The starting design is a helical minibinder that lies against bacterial sporulation initiation phosphotransferase F, using its first two helices.

Target sequence: MKRILVVEDDNSLSVLLRLIMKVQQEDWDVSSAATGVEALSQVEKFHPDLILLDIMMPEMDGLEVARRLHGDERYKDQKIVILSALNDAETQRKAKEAGVLEYWTKPISPDELREGMLRVLGPEEGDLL

Starting binder: DSDDESADEFIEALLEALEEPGGDAEAIEAAMKYVEKNVPDEERKERILERLREMQREIDARQ

Predicted starting complex, target first:
Amino acid sequence: MKRILVVEDDNSLSVLLRLIMKVQQEDWDVSSAATGVEALSQVEKFHPDLILLDIMMPEMDGLEVARRLHGDERYKDQKIVILSALNDAETQRKAKEAGVLEYWTKPISPDELREGMLRVLGPEEGDLL
Amino acid sequence: DSDDESADEFIEALLEALEEPGGDAEAIEAAMKYVEKNVPDEERKERILERLREMQREIDARQ
Repeated sequence: MKRILVVEDDNSLSVLLRLIMKVQQEDWDVSSAATGVEALSQVEKFHPDLILLDIMMPEMDGLEVARRLHGDERYKDQKIVILSALNDAETQRKAKEAGVLEYWTKPISPDELREGMLRVLGPEEGDLL
Repeated sequence: DSDDESADEFIEALLEALEEPGGDAEAIEAAMKYVEKNVPDEERKERILERLREMQREIDARQ
């Protein structure tokens, strides 16, 4: 069973992503957070295998969430993927510097979502080499 | 381009998922809000919204 945390301030999209992910893979346990602060709390409580993280959030944006987690020894290896409407090169560069695994743009097709999720969650890191 | 195809495929997956579990009023309401915001073609939007309204009526009837 894989634990996935969806960090998205649009409640409608958050509900729908959780629904689609559960249909795509029934052994995915999906939880959500609507703010960066809530996301940091949920990491400690839920222990996600992957965080699917929007950037555009009030007060604490997703890049700051990623920097805080990867700056903490407890979570330096936390798998984070960005899913955002932002697509500019500067934002993608900042995400790479924050250590995110991949950068996905909205909108995302169900096939792209499933394939991306399986790619980042599937084999152990050693198996990818 | 590929963004339009991705949005269309996402919406079709939503519709399939909503039909299977025997209804979740919260999910149907979320889908209607998403479709109103993210489907630019008015004719397609109305077809999808009508299908979602039918699902909502079916849930209401089962109660």

Binder helix 1 runs from the target's Pro107–Pro110 stretch to a hydrophobic helical face that includes Leu13, Leu16, Leu19 and Ile20. Helix 2 lies alongside, with binder Lys37 forming a salt bridge to target Asp10. All structures and binding effects here are computed, and only experiments could confirm them. Each candidate is compared with the incumbent, the best design so far.

## Leucine at 33

What does K33L do? The candidate ranks about level with the incumbent, which stays. Binder Lys33 only grazes target Ser12, so there may be little to lose, but the leucine variant cannot be placed reliably enough to tell.

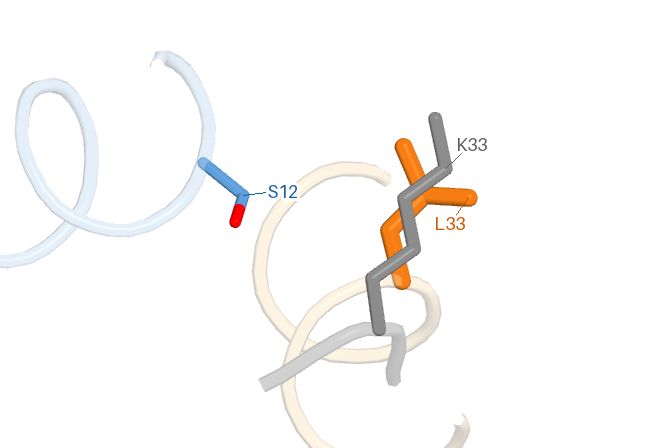
K33L beside target Ser12, with the old side chain gray, the new one orange and the target blue. Dashes in these pictures mark polar contacts in a single prediction; the text goes by what most predictions agree on, which may be fewer bonds.

## Lysine at 6

How does S6K fare? It is predicted to improve binding and becomes the incumbent. Binder Ser6 rests on target Pro107, Ile108 and Ser109. Lysine gives up Ile108 but reaches Glu112 and forms a salt bridge, the likely source of the gain.

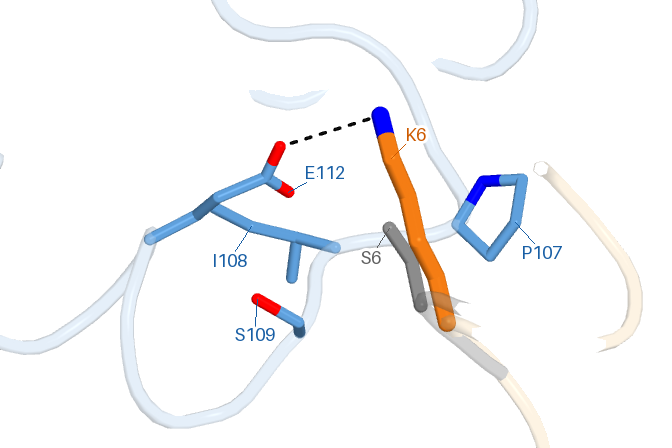
S6K with target Pro107, Ile108, Ser109 and Glu112.

## Glutamine at 20

Does E20Q matter? The ranking hardly moves, and the incumbent stays. This binder loop position makes no lasting target contact, charged or neutral. Elsewhere, binder Glu9 loses touch with target Ser109, at no evident cost.

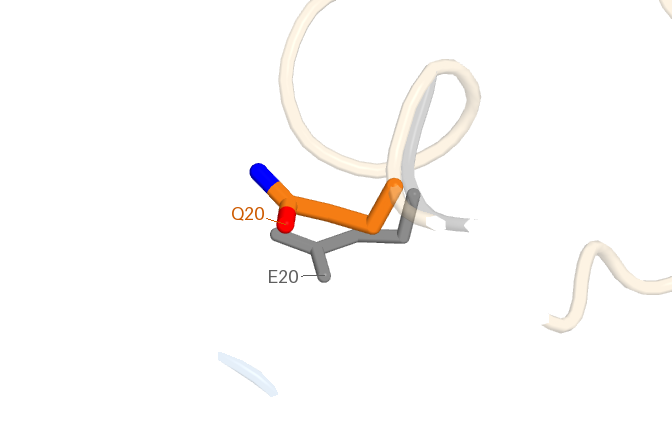
E20Q, with no target residue close enough to draw.

## Glutamine at 14

What follows from L14Q? It ranks far lower and is dropped. Binder Leu14 sits against target Leu16 and Ile20, whereas the glutamine variant has no dependable pose. A polar amide probably suits this oily surface poorly, since it would shed water without finding hydrogen-bond partners.

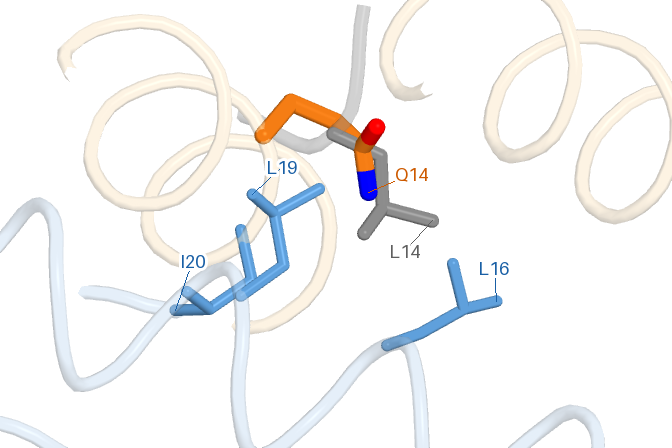
L14Q overlaid on the earlier pose, with target Leu16, Leu19 and Ile20.

## Glutamate at 33

Does reversing a charge with K33E make a difference? Predicted binding is essentially unchanged, so binder Lys33 stays. Glutamate lies more closely against target Ser12, but this position seems indifferent to charge.

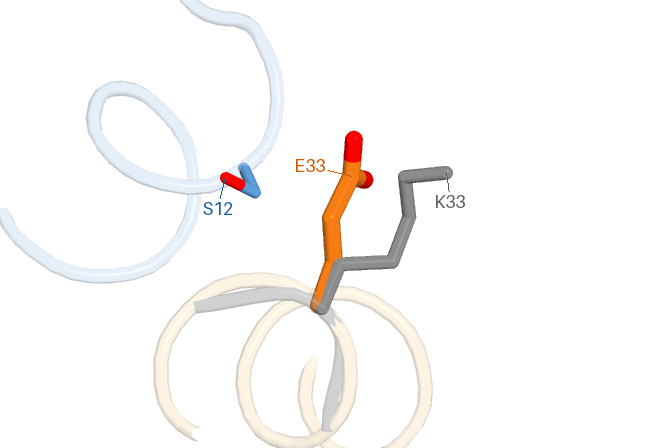
K33E beside target Ser12.

## Valine at 18

What is the effect of L18V? It is expected to hurt and is not kept. Binder Leu18 leans on target Leu19, which the shorter valine scarcely reaches. Valine also favors helices less, which may add to the cost.

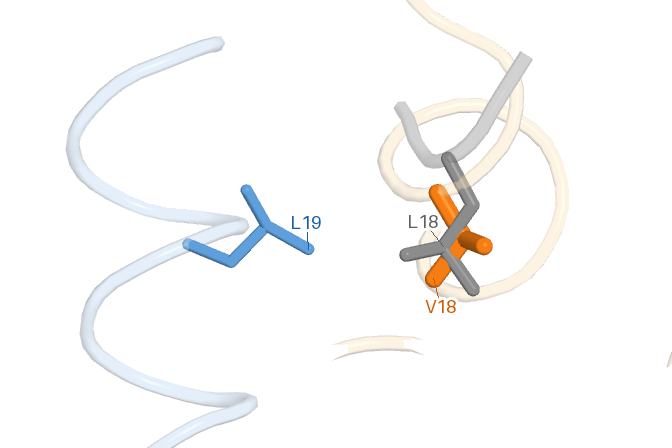
L18V beside target Leu19.

## Tryptophan at 17

How does A17W compare? It is predicted to impair binding severely and is discarded. Binder Ala17 fits against target Leu19, and with tryptophan the placement becomes uncertain. The helices probably pass too close here for a bulky ring system.

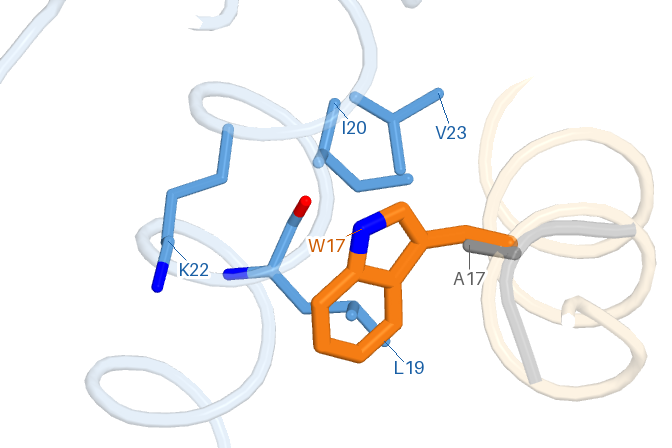
A17W overlaid on the earlier pose, with target Leu19, Ile20, Lys22 and Val23.

## Tryptophan at 14

And L14W? This candidate ranks far below the incumbent, which stays. The fit of binder Leu14 against target Leu16 and Ile20 gives way to an unreliable pose. Taken with the glutamine result, this suggests that the site needs limited size as well as hydrophobicity.

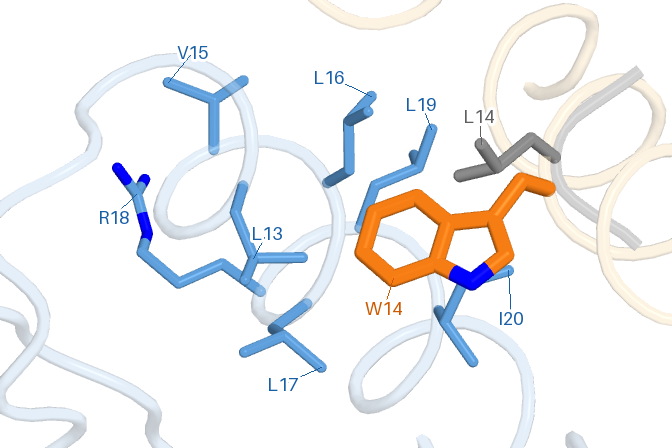
L14W overlaid on the earlier pose, with target residues including Leu16, Leu19 and Ile20.

## Positions 9, 14, 27 and 34

What happens with E9P, L14F, A27G and Y34M together? The set is expected to hurt greatly and is dropped. No trustworthy pose remains to show what becomes of binder Glu9's contacts with target Ser109 and Pro110, or binder Tyr34's with target Leu13 and Leu16. Proline and glycine can destabilize helices, and phenylalanine may crowd position 14, but the blame cannot be assigned.

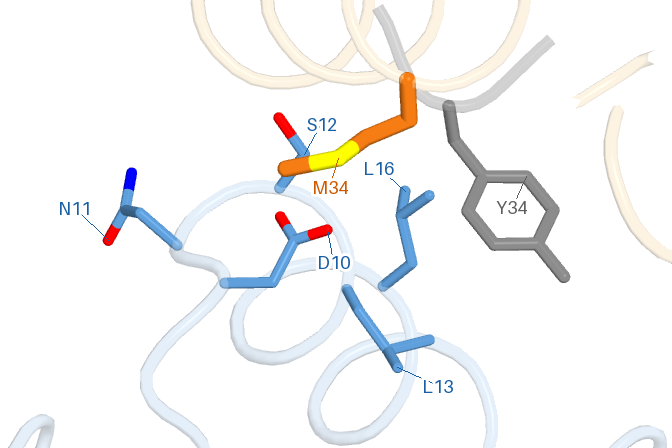
Y34M overlaid on the earlier pose, with target Asp10, Asn11, Ser12, Leu13 and Leu16.

## Glutamine at 27

Where does A27Q land? It ranks higher and becomes the incumbent. Binder Ala27 only brushes target Val15, Leu16 and Leu19, while glutamine settles against Val15 and Leu19. Binder Glu26 and Lys33 also gain contact with target Val15 and Ser12, respectively, though binder Phe10 loses target Leu13. Helix 2 plausibly sits more snugly, with glutamine's methylenes covering hydrophobic surface.

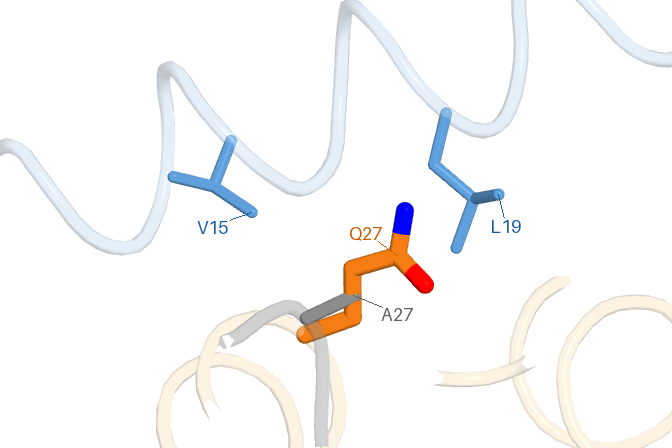
A27Q with target Val15 and Leu19.

## Positions 6, 10, 13 and 31

What comes of combining K6Q, F10V, A13F and A31L? The combination is predicted to impair binding and is set aside. Binder Gln6 replaces the salt bridge to target Glu112 with a hydrogen bond. Binder Val10 touches target Pro110, abandoning phenylalanine's contacts with Leu16, Leu17 and Ile20.

Binder Phe13 adds contacts with target Ile20, Val23 and Gln24, and binder Leu31 meets target Leu16. The losses may outweigh these gains, though no substitution is tested alone.

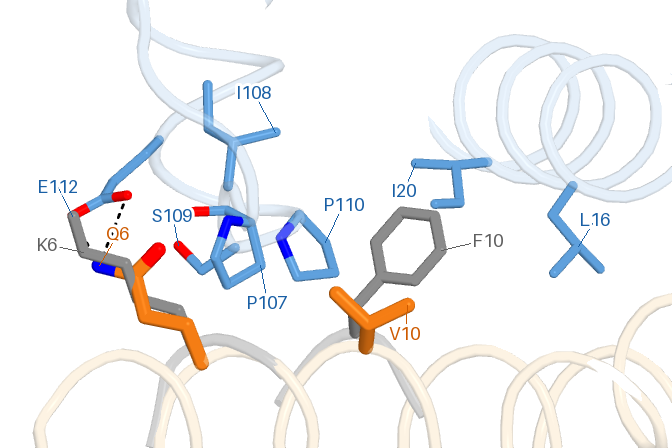
K6Q and F10V with target residues including Leu16, Ile20, Pro110 and Glu112.

## Alanine at 19

Does E19A shift anything? It ranks much the same and is not adopted. Neither glutamate nor alanine at this binder position holds a contact with the target, which probably explains the tie.

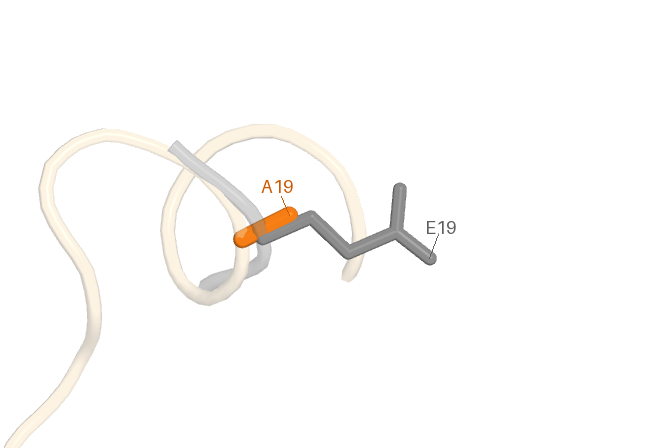
E19A, with no target residue near enough to show.

## Valine at 7

What does A7V bring? It is expected to help and is carried forward. In the incumbent, binder Ala7 only skims target Pro107. Valine's extra methyl groups rest against the proline ring, and binder Phe10 gains contact with target Pro110. Filling a small hydrophobic gap is a plausible explanation.

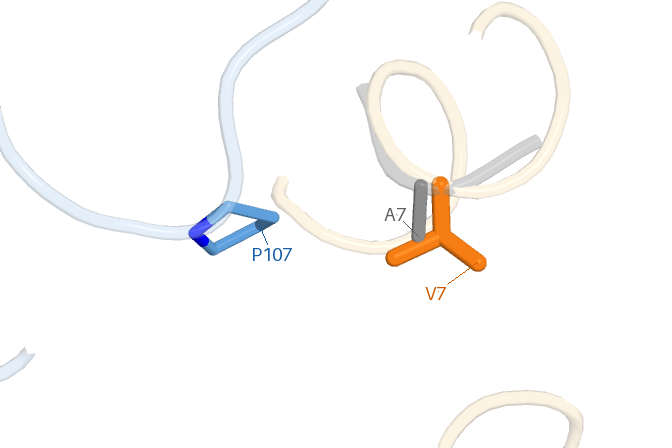
A7V beside target Pro107.

## Lysine at 51

Does R51K register? No clear change in binding is predicted, and the incumbent remains. The substitution preserves a positive charge on binder helix 3, where neither side chain engages the target.

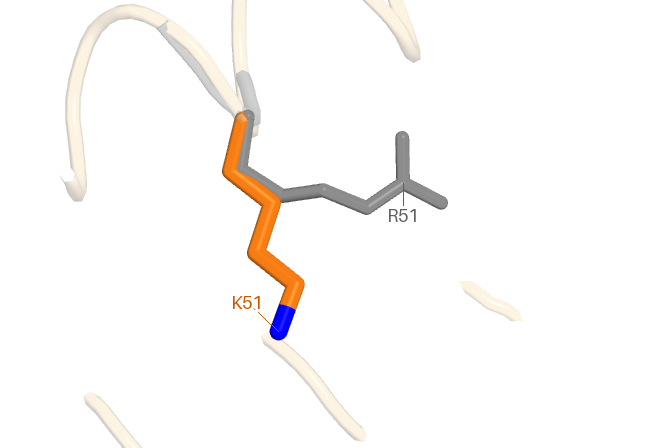
R51K, with no target residue in drawing range.

## Positions 3, 7, 14 and 27

How do D3I, V7T, L14M and Q27M fare together? They rank much lower and are discarded. Binder Ile3 keeps its contact with target Pro107, but the more polar binder Thr7 hardly meets it. Binder Met14 retains target Leu16 while losing Ile20, and binder Met27 retains target Leu19 while losing Val15.

Binder Glu26 and Lys33 also lose their contacts. Despite gains by binder Phe10 and Ala13, the fit seems looser at several points, with no single cause isolated.

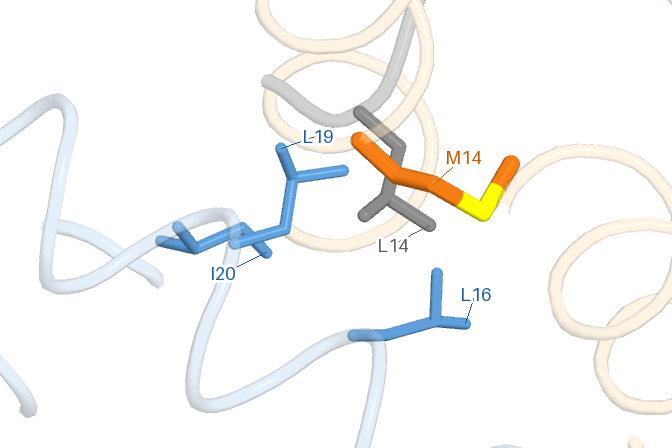
L14M with target Leu16, Leu19 and Ile20.

## Proline at 27

What about Q27P? It is expected to hurt, so binder Gln27 stays. Glutamine's contacts with target Val15 and Leu19 dwindle to glancing ones. Proline's short reach is a likely reason, and its rigid backbone may also disturb helix 2.

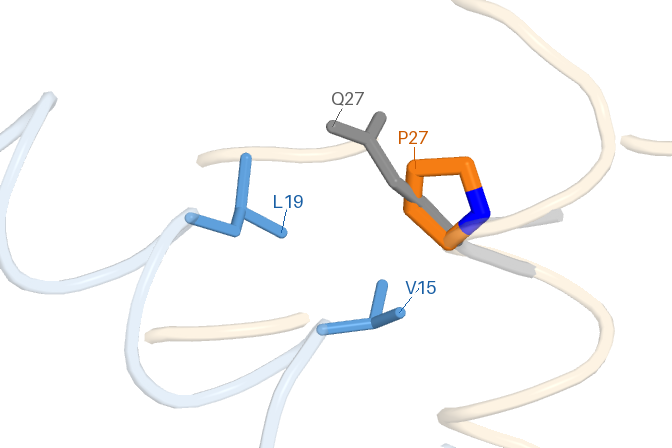
Q27P with target Val15 and Leu19.

## Methionine at 18

How does L18M rank? It comes out roughly even, and binder Leu18 is retained. Methionine still lies against target Leu19, although binder Gln27 loses target Val15. Set beside the valine result, this suggests that reach matters more here than exact shape.

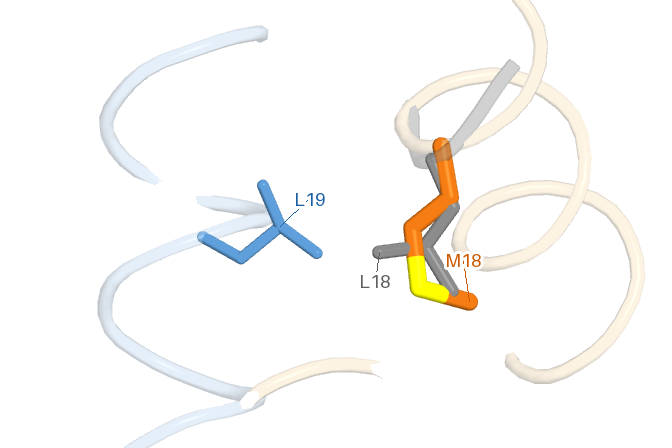
L18M beside target Leu19.

## Positions 3, 9, 14 and 59

What do D3A, E9A, L14V and I59Y do together? They are predicted to improve binding, and all are kept. Binder Ala3 still touches target Pro107, binder Ala9 keeps target Pro110 but not Ser109, and binder Val14 preserves the contacts with target Leu16 and Ile20. Binder Tyr59, like the isoleucine before it, makes no steady contact.

Binder Phe10 trades target Pro110 for Leu13, and binder Gln27 loses target Leu19. The contacts do not explain the gain. Removing acidic side chains in the vicinity of target Glu112 might ease repulsion, but no substitution can be credited alone.

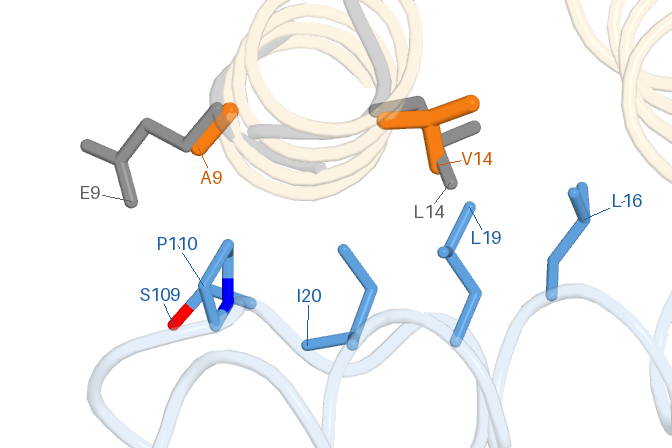
L14V and E9A with target Leu16, Leu19, Ile20, Ser109 and Pro110.

## The resulting design

This last candidate is the best overall, ranking far higher than the start, with a confidently predicted interface. It carries D3A, S6K, A7V, E9A, L14V, A27Q and I59Y.

Final binder: DSADEKVDAFIEAVLEALEEPGGDAEQIEAAMKYVEKNVPDEERKERILERLREMQREYDARQ

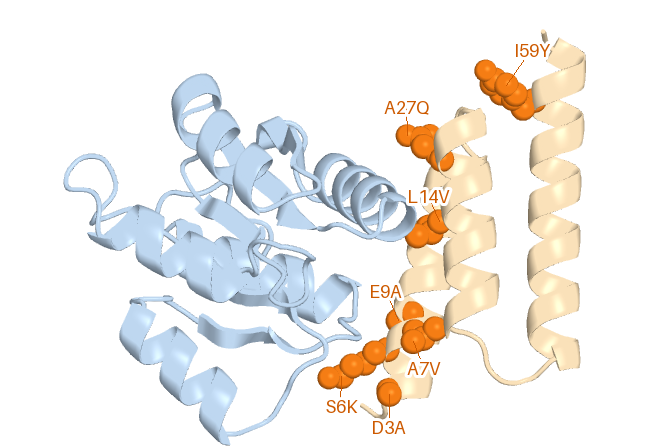
The final complex, with the target pale blue, the binder pale orange and the substituted side chains as orange spheres.

## What the target wants

The predictions favor a closely fitted hydrophobic core. Binder Phe10 covers target Leu13, Leu16, Leu17 and Ile20, with a compact aliphatic residue, leucine or valine, at binder position 14. Target Leu19 is best met by a small residue at binder position 17 and the reach of leucine or methionine at 18.

Around target Pro107 and Pro110, the favored design has Val7 and alanines at 3, 9 and 13, with its Lys6 pairing with target Glu112. On helix 2, binder Glu26, Ala30 and Tyr34 cover the target's Ser12–Leu16 stretch, and binder Lys37 pairs with target Asp10, though none of these is varied alone. Glutamine is favored at binder position 27, even though its contacts fade in the final model.

The predictions argue against polar or bulky residues at binder position 14, bulk at 17, shortening at 18 and proline at 27. The substitutions tried at 19, 20, 33 and 51 make little difference to the ranking.